Reading an antibody interface with HPr

The surface in question belongs to the phosphocarrier protein HPr. It runs from a helical patch with exposed leucine and isoleucine side chains to the edge of a strand, with loops and charged residues around it. Our binder is an antibody Fv that covers this surface with both its heavy and light chains.

Target sequence: MKNIIVHVPFEEGLHARPASEITKLCQKFVSDITFIKDTTQIDPKSILGILTLGAGKGDEIRVEVSGEDEEEAVKAIEEFFKEA

Starting design: VH: EVQLLESGGGLVQPGGSLRLSCAASGFTDEYDWDSWVRQAPGKGLEWVSSIIDPLGKIYYADSVKGRFTISRDNSKNTLYLQMNSLRAEDTAVYYCARIQESEDGNGQFFYVWGQGTTVTVSS VL: QAVLTQPASLSASPGASASLTCTLRSGSSVSLFSIYWYQQKPGSPPQYLLRYHSDKFKQQGSGVPSRFSGSKDASANAGILLISGLQSEDEADYYCMIQIGIGEVFGGGTKLTVL

The two are predicted to dock like this:
């Protein structure tokens, strides 16, 4: 299992286009992925899950990834959140 | 407060085609998740297809892939379902449904259903 | 493949409470998903009641009485719709839904009878 922290760089937060894009990205991997904001956890492969977090720009999200492609998934997720 | 109204249902023979429409009224310029959900007589709800604004990402249930096409005309606030190669098991009430983000920006979402339009596939 | 299982029927007396379960049968925990609940009366479309993810993240549908509430039972991997103070108008079919992956998954529905 890999565990990283990312910060939301998008002016619109995790809504609309960023939410759709991160969901599509996470769905490429077979690993289990969990996004955690405060005490709330969601599966980012579900767009309704992403929208439930209500994360805004600058918010901190902890990402947990476990599975056979976990290294690739973590790398992709980190790169996505750096490309504001 | 989005309102949805379906139309275009009717009686059609197996192998035939129908195009369903779902007219939306109220505000719809924000991110939307639009779906078609059907209910066969005496049965439960079955998801059919969804389209995610603004990039038009489209998803289908396996039971309808290759036969049904979802589309949306934003200038008319109208969702469509083109149904081809219809089968008896496609007989159902078809609902459109929308997840709409709250206008006050608090991250709340509303799930709105239309009234339904009936499709009957019979010889 | 995710499956939501609901009992086919449930009966309860006026004034009592009904607890409707929606069990997620998959490798995933119900804690990761918002559970959406719908009421459907004969001849009518489904109507949104509420969604429940956690006590911090939940939503009552517009005009839905507070006697309808959601929760989760982690040990059963289930969402729960609680209807307290049952009234004859609560007699209906009740569906749960989650979005998992790219699709919406509906439970089979529970017919609630108020006797």
């Amino acid at each position: 299992m890999k565990n990283i922290i990312v910060h939301v760089p998008f002016e619109e937060g995790l809504h609309a286009r960023p939410a759709s894009e991160i969901t599509k990205l996470c769905q490429k991997f077979v690993s289990d992925i969990t996004f955690i904001k405060d005490t709330t956890q969601i599966d980012p492969k579900s767009i309704l899950g992403i929208l439930t977090l209500g994360a805004g720009k600058g918010d901190e999200i902890r990402v947990e990834v476990s599975g056979e492609d976990e290294e690739e998934a973590v790398k992709a997720i980190e790169e996505f959140f750096k490309e504001a | 407060e989005v309102q949805l109204l379906e139309s275009g249902g009717g009686l059609v023979q197996p192998g035939g085609s129908l195009r369903l429409s779902c007219a939306a009224s109220g505000f719809t310029d924000e991110y939307d998740w639009d779906s078609w959900v059907r209910q066969a007589p005496g049965k439960g709800l079955e998801w059919v297809s969804s389209i995610i604004d603004p990039l038009g990402k489209i998803y289908y249930a396996d039971s309808v892939k290759g036969r049904f096409t979802i589309s949306r005309d934003n200038s008319k606030n109208t969702l469509y379902l083109q149904m081809n190669s219809l089968r008896a098991e496609d007989t159902a009430v078809y609902y459109c449904a929308r997840i709409q983000e709250s206008e006050d920006g608090n991250g709340q979402f509303f799930y709105v259903w239309g009234q339904g339009t009936t499709v009957t596939v019979s010889s | 493949q995710a499956v939501l299982t609901q009992p086919a029927s449930l009966s309860a007396s006026p004034g009592a409470s009904a607890s409707l379960t929606c069990t997620l049968r998959s490798g995933s925990s119900v804690s990761l998903f918002s559970i959406y609940w719908y009421q459907q009366k004969p001849g009518s479309p489904p109507q949104y009641l509420l969604r429940y993810h956690s006590d911090k993240f939940k939503q009552q549908g517009s005009g839905v009485p507070s006697r309808f509430s959601g929760s989760k039972d982690a040990s059963a991997n289930a969402g729960i719709l609680l209807i307290s103070g049952l009234q004859s108008e609560d007699e209906a079919d009740y569906y749960c839904m989650i979005q998992i992956g790219i699709g919406e998954v509906f439970g089979g529905g529970t017919k609630l009878t108020v006797l």

Numbering is sequential along each chain. Binder residues always carry the label heavy or light, and all others belong to HPr. At the start, the heavy chain lies against target Ala16, Ile47, Leu48 and Leu51, while the light chain covers Thr40 to Asp43, Ser46 to Leu48, and Thr52. Every structure and outcome here is a computed prediction, unconfirmed by experiment. Each variant is built on and compared with the reference, the best design so far.

1. If we introduce heavy Y31K/light S31L, should we expect the binder to improve? Result: No, expect a decline. In the reference, heavy Tyr31 in CDR-H1 rests on Ala16, and light Ser31 in CDR-L1 hydrogen-bonds to Gln41. Lysine replaces an aromatic ring with a flexible charged chain, and leucine has no hydroxyl to offer. Either could matter, but the variant has no reliable modelled pose to tell us which.

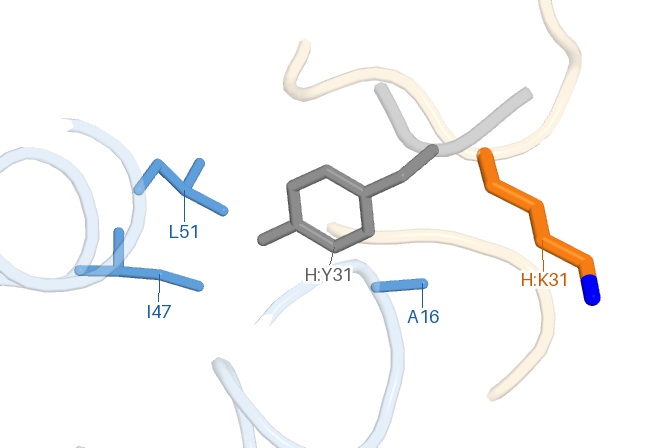
Heavy Y31K is overlaid on the reference pose near Ala16, Ile47 and Leu51, with the old side chain gray, the new one orange and target residues blue. Dashes in these pictures mark polar contacts in a single prediction; some don't hold up in repeat predictions, and the text doesn't count them.

2. Does light S54K/G101F make this a better or a worse binder? Result: A worse binder, by prediction. Light Ser54 in CDR-L2 only grazes Thr40, whereas light Gly101 in CDR-L3 makes a backbone hydrogen bond to Gln27. A phenyl ring may not fit where the backbone comes so close, though the variant cannot be placed with confidence and the lysine may contribute.

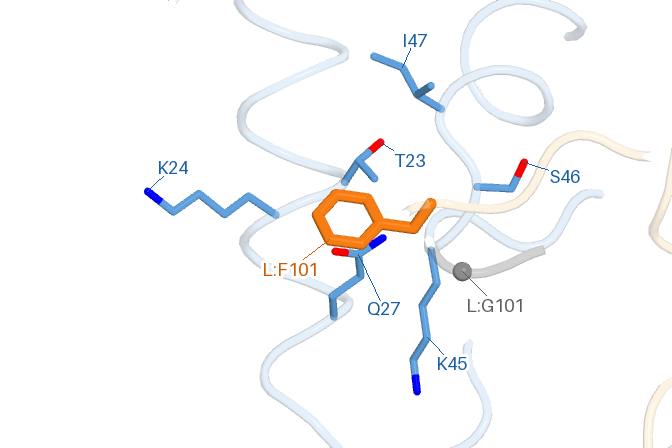
Light G101F is overlaid on the reference pose beside target Thr23, Lys24, Gln27 and Lys45 to Ile47.

3. Should the heavy I52L/K57E variant bind worse than the reference? Result: No, it is predicted to bind better. Both positions lie in CDR-H2. Heavy Leu52 sits against Ile47, just as the isoleucine does. Heavy Lys57, however, holds a positive charge near Lys24, and heavy Glu57 instead packs against that lysine and forms a salt bridge. Turning repulsion into attraction is the likely explanation, although the substitutions are not tested separately. Both carry forward into the new reference.

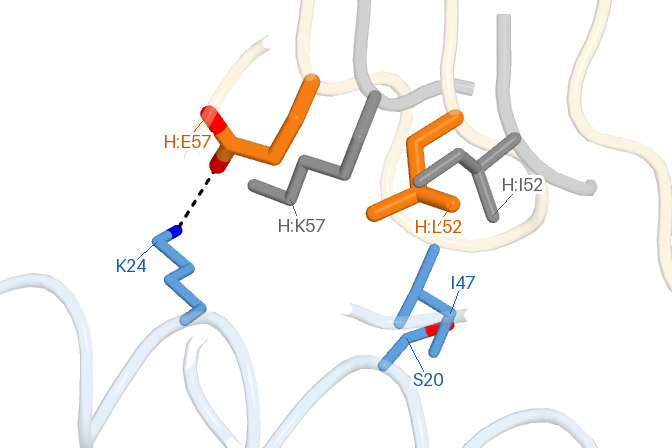
Heavy I52L/K57E is shown with target Ser20, Lys24 and Ile47.

4. Is heavy P54Y/light L32R likely to gain or lose affinity? Result: It is predicted to lose a great deal. Heavy Pro54 in CDR-H2 brushes Arg17, and the tyrosine merely brushes Ser20. Light Leu32 in CDR-L1 lies across Gln41, Ile42 and Asp43. Arginine there adds a salt bridge to Asp43 and a hydrogen bond to the Ile33 backbone, but leaves Ile42. New polar contacts may fail to repay lost packing and the cost of stripping water from a charge.

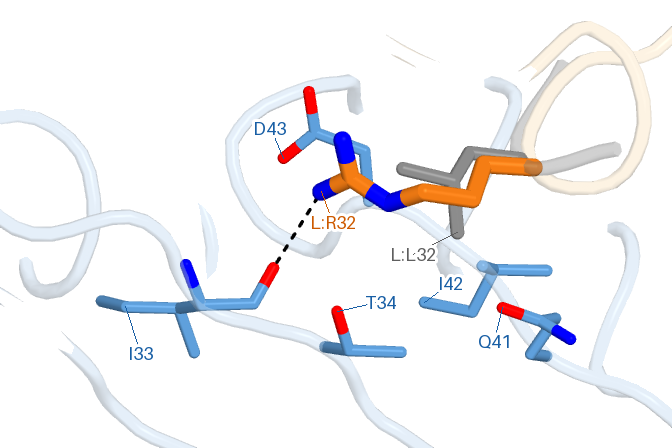
Light L32R is shown with target Ile33, Thr34 and Gln41 to Asp43.

5. Is the effect of heavy Q108W/light H53R on affinity positive, negative or null? Result: Strongly negative, as computed. Heavy Gln108 in CDR-H3 has no stable contact with HPr. Light His53 in CDR-L2 hydrogen-bonds to the Gln41 backbone and leans on Thr52, a compact arrangement that the longer arginine may be unable to reproduce. No dependable pose emerges, so the tryptophan's part is unknown.

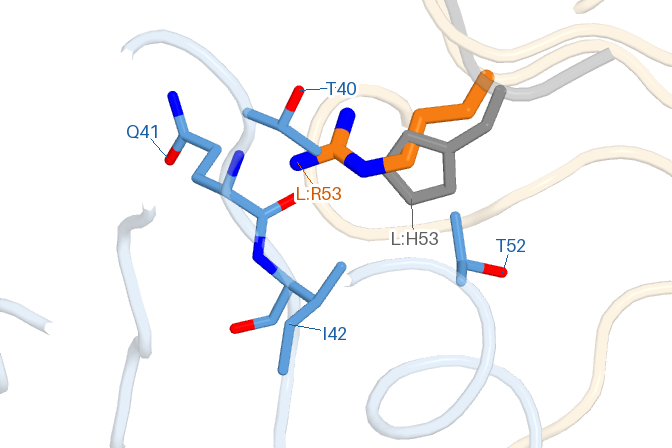
Light H53R is overlaid on the reference pose near target Thr40 to Ile42 and Thr52.

6. Should we expect light Q99V/I102K to leave binding intact, or change it? Result: Expect a large change for the worse. Light Gln99 in CDR-L3 hydrogen-bonds to Ser46 and to the backbone of Ile47 and Leu48, and also packs against Leu48. Light Ile102 only skims Gln27. Valine's side chain cannot make hydrogen bonds, so damage to that network is a reasonable inference, though the variant's placement is uncertain.

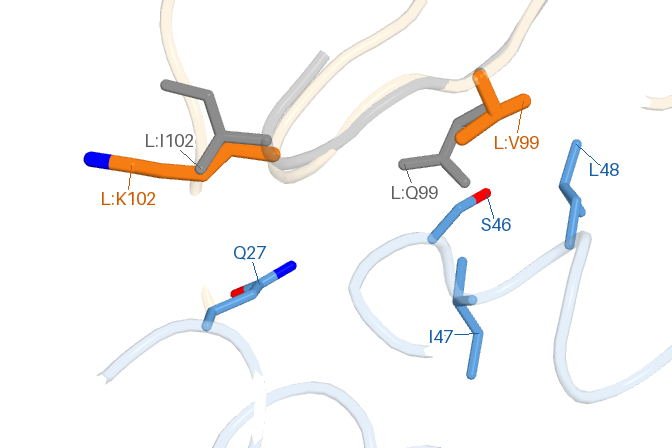
Light Q99V/I102K is overlaid on the reference pose with target Gln27 and Ser46 to Leu48.

7. If we introduce heavy L55G/light H53R, should the binder improve? Result: No, expect a steep decline. Glycine removes the contact between heavy Leu55, in CDR-H2, and Ser20. Light Arg53 leaves Gln41 and Thr52 for salt bridges with Asp32 and Asp43, which also brings it near the positive Lys45. The pose shifts: heavy Phe109 gains Thr52, but heavy Glu57 loses its packing on Lys24, and light Leu32 comes away from Gln41 and Ile42. The new salt bridges apparently cannot make up for these losses.

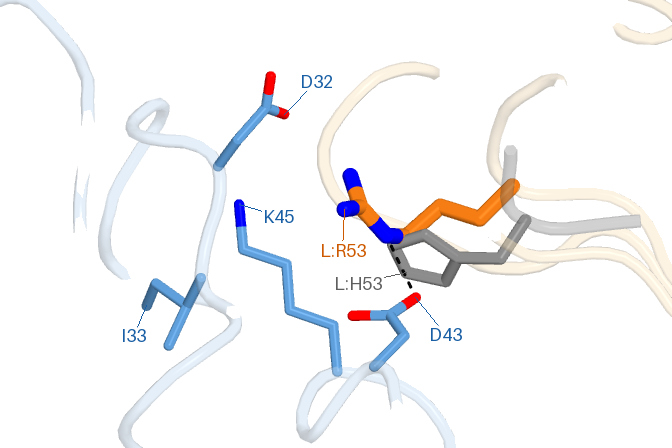
Light H53R is shown near target Asp32, Ile33, Asp43 and Lys45, with the earlier binder overlaid on the new pose.

8. Would you judge heavy F109Y/light L32R a better or a worse binder? Result: A much worse binder, in the prediction. Heavy Tyr109 in CDR-H3 keeps the phenylalanine's contact with Leu51. Light Arg32 bonds to Ile33, Thr34 and Asp43, including a salt bridge to the aspartate, but gives up the packing on Gln41 and Ile42. Two poor variants now share this arginine, which casts suspicion on it without clearing the added tyrosine hydroxyl.

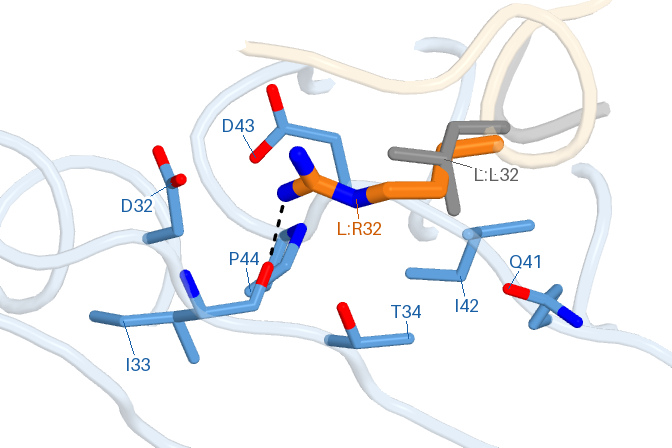
Light L32R is shown with target Asp32 to Thr34 and Gln41 to Pro44.

9. Should light S34Y/G101A bind worse than the reference? Result: Yes, it is expected to bind far worse. Light Ser34 in CDR-L1 hydrogen-bonds to Thr52, and light Gly101 in this reference lightly touches Gln27, Lys45 and Ser46. Both substitutions enlarge small residues close to the target. Crowding is plausible, but there is no trustworthy pose in which to check it.

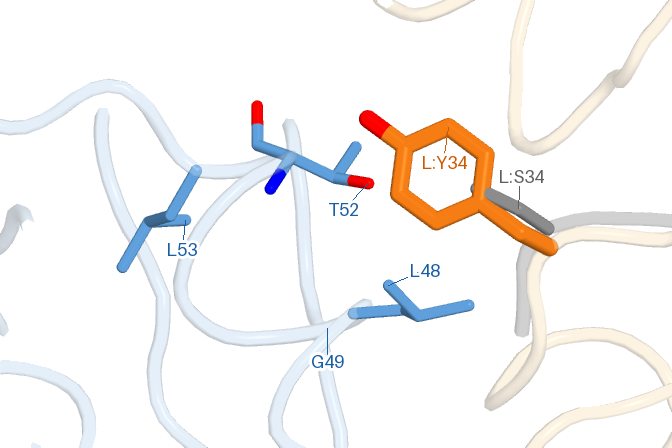
Light S34Y is overlaid on the reference pose near target Leu48, Gly49, Thr52 and Leu53.

10. Is heavy G105Q/light V30I likely to gain or lose affinity? Result: It is predicted to gain. Neither position, in CDR-H3 and CDR-L1 respectively, holds a steady contact with HPr before or after. Elsewhere, light Gly101 gains a backbone hydrogen bond to Ser46, while light Ser34 loses its bond to Thr52 and light Gln99 loses one of its bonds to Ser46. An indirect effect on loop shape is possible, but the contacts do not explain the gain. Both substitutions join the reference.

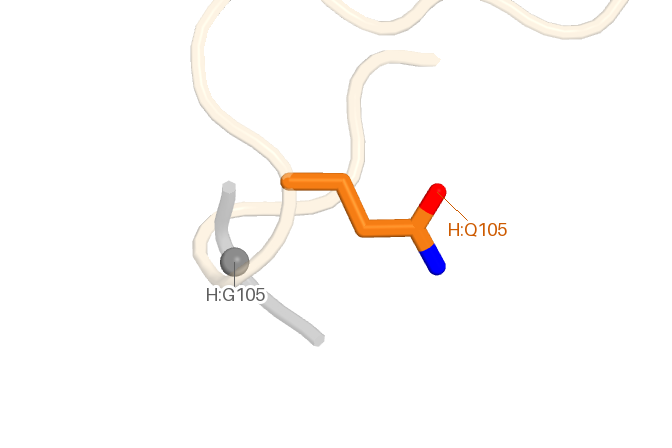
Heavy G105Q is shown with the earlier binder overlaid on the new pose and no target residue close enough to draw.

11. Is the effect of heavy E30W/E57W on affinity positive, negative or null? Result: Negative, as modelled. Heavy position 30 in CDR-H1 makes no lasting contact with either side chain. Heavy Trp57 spreads over Ser20, Glu21 and Lys24 but cannot keep the salt bridge. Meanwhile light Gln99 regains a bond to Ser46 and light Gly101 loses its own. The outcome suggests that a matching charge beside Lys24 is worth more than broader packing.

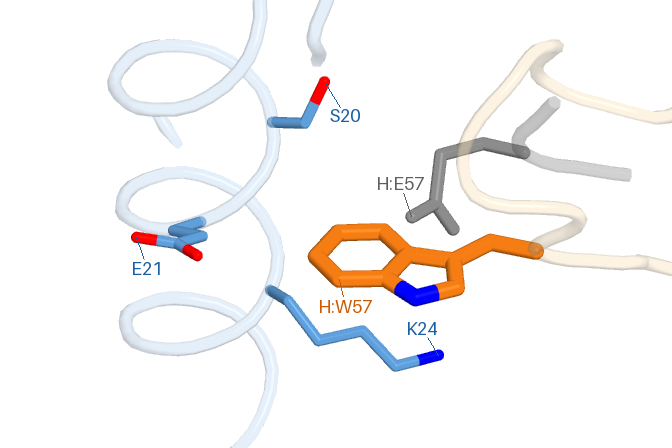
Heavy E57W is shown with target Ser20, Glu21 and Lys24.

12. Should we expect light H53R/G103V to leave binding intact, or change it? Result: Expect it to change, much for the worse. Light position 103 in CDR-L3 has no steady contact as glycine or valine. Light Arg53 again trades Gln41 and Thr52 for salt bridges with Asp32 and Asp43, now pressing against the like-charged Lys45, and the binder adopts a different pose. This arginine has fared badly with three different partners, which points to histidine as the better fit.

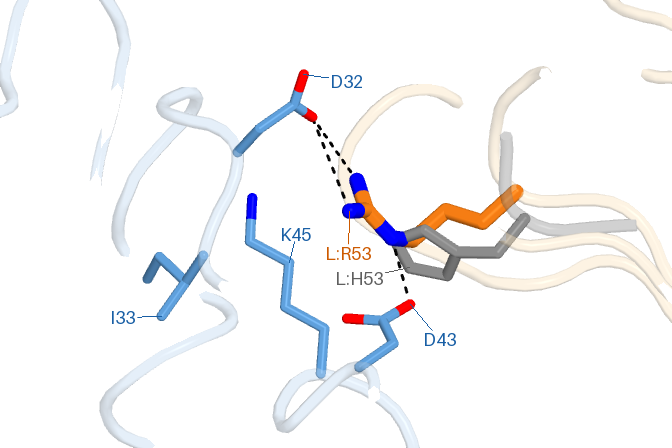
Light H53R is shown beside target Asp32, Ile33, Asp43 and Lys45, with the earlier binder overlaid on the new pose.

13. If we introduce light F33S/G101T, should we expect improvement? Result: No, expect a large decline. Light Phe33 in CDR-L1 rests on Asp43. Serine loses that contact, and neighbouring light Leu32 loses Asp43 too. Light Thr101 touches Gln27 but lacks the glycine's backbone bond to Ser46, although light Gln99 recovers a bond there. Uncovering Asp43, disturbing CDR-L3, or both could be responsible.

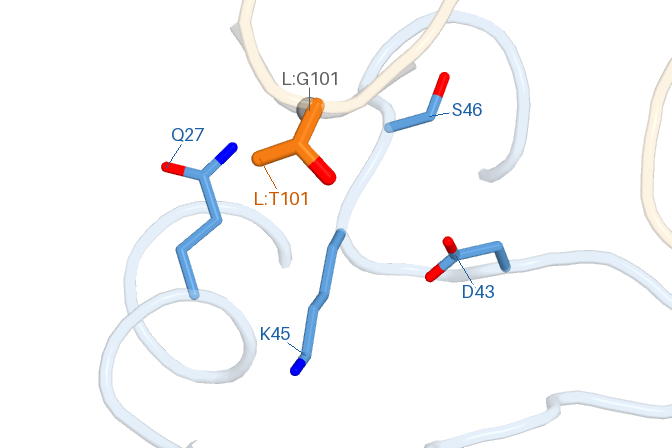
Light G101T is shown with target Gln27, Asp43, Lys45 and Ser46.

14. Does heavy E57K/light Q99L give a better or a worse binder? Result: A far worse binder, by prediction. Lysine removes the salt-bridge partner of Lys24 and restores a like charge. Leucine is close to glutamine in size but lacks the amide suited to the Ile47 and Leu48 backbone. Two polar anchors are probably lost together, although the variant's binding geometry is unresolved.

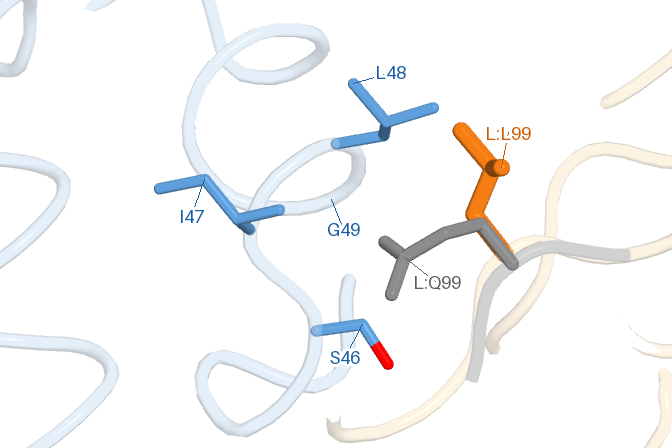
Light Q99L is overlaid on the reference pose near target Ser46 to Gly49.

15. Should heavy F109V/light L32G bind worse than the reference? Result: Yes, predicted binding is much weaker. Heavy Phe109 covers Leu51 and Thr52, and light Leu32 covers Gln41 to Asp43. Valine shortens one side chain and glycine removes the other, presumably leaving gaps over both helix and strand. The variant yields no convincing pose, and the two losses cannot be weighed separately.

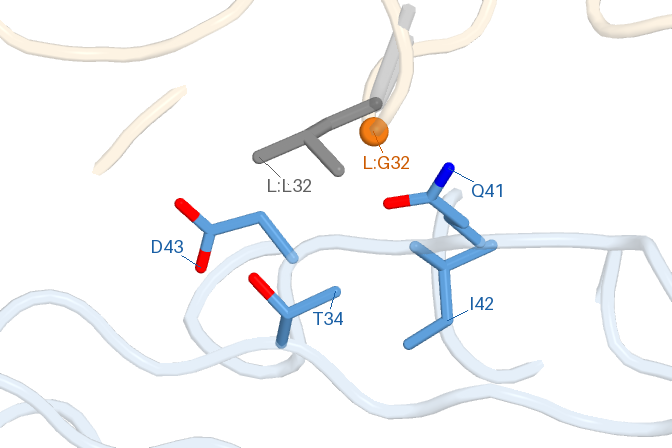
Light L32G is shown with target Thr34 and Gln41 to Asp43.

16. Is heavy Y31Q/light Q99W likely to gain or lose affinity? Result: It is expected to lose heavily. Glutamine removes the heavy Tyr31 ring from Ala16, and tryptophan puts a bulky ring where light Gln99 fits against Ser46, Ile47 and Leu48. The complex is too uncertain to read new contacts. Still, small, medium and large hydrophobic replacements of light Gln99 all accompany large declines, suggesting that its amide matters.

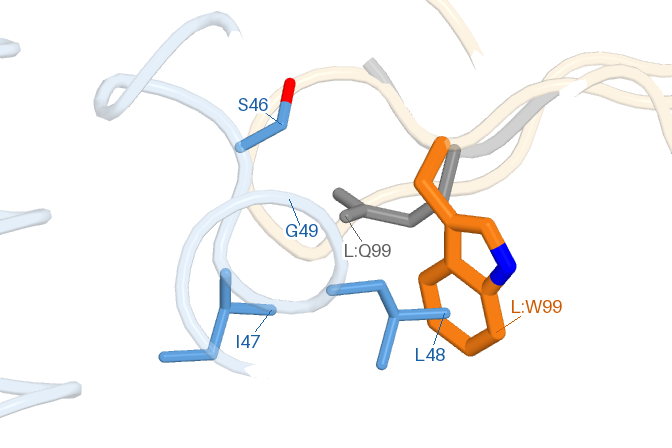
Light Q99W is overlaid on the reference pose near target Ser46 to Gly49.

The best design overall is variant 10, which carries heavy I52L/K57E/G105Q and light V30I. It is predicted to bind far better than the start, and its interface is modelled with confidence.

Final design: VH: EVQLLESGGGLVQPGGSLRLSCAASGFTDEYDWDSWVRQAPGKGLEWVSSILDPLGEIYYADSVKGRFTISRDNSKNTLYLQMNSLRAEDTAVYYCARIQESEDQNGQFFYVWGQGTTVTVSS VL: QAVLTQPASLSASPGASASLTCTLRSGSSISLFSIYWYQQKPGSPPQYLLRYHSDKFKQQGSGVPSRFSGSKDASANAGILLISGLQSEDEADYYCMIQIGIGEVFGGGTKLTVL

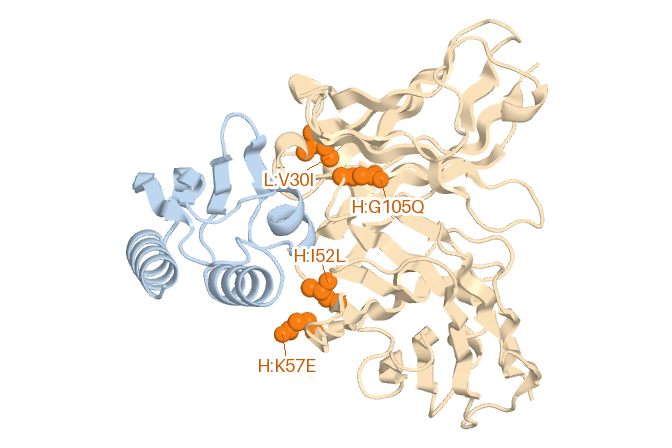
The whole final complex is shown with HPr pale blue, the binder pale orange and the side chains that differ from the start as orange spheres.

What, then, does HPr want from a binder? Since substitutions come in pairs, preferences at single positions remain inferences. Over the helical patch, the predictions favor hydrophobic cover: heavy Trp33, heavy Leu52 and heavy Ile99 on Ile47 and Leu48, and heavy Phe109 on Leu51 and Thr52. At the rim, they favor heavy Tyr31 on Ala16, heavy Leu55 on Arg17 and Ser20, and an acidic side chain at heavy position 57, facing Lys24.

On the light chain, they favor the amide of light Gln99 beside the Ile47 and Leu48 backbone, and the small light Gly101 next to Ser46. Along the strand, light Leu32, light Phe33 and light Phe57 supply packing, while light His53 links the Gln41 backbone to Thr52. They argue against a positive charge facing Lys24, hydrophobic replacements for light Gln99, added bulk at light positions 34 and 101, and trimming the side chains that pack. They also disfavor arginine at light positions 32 and 53, where new salt bridges come at the expense of the existing fit.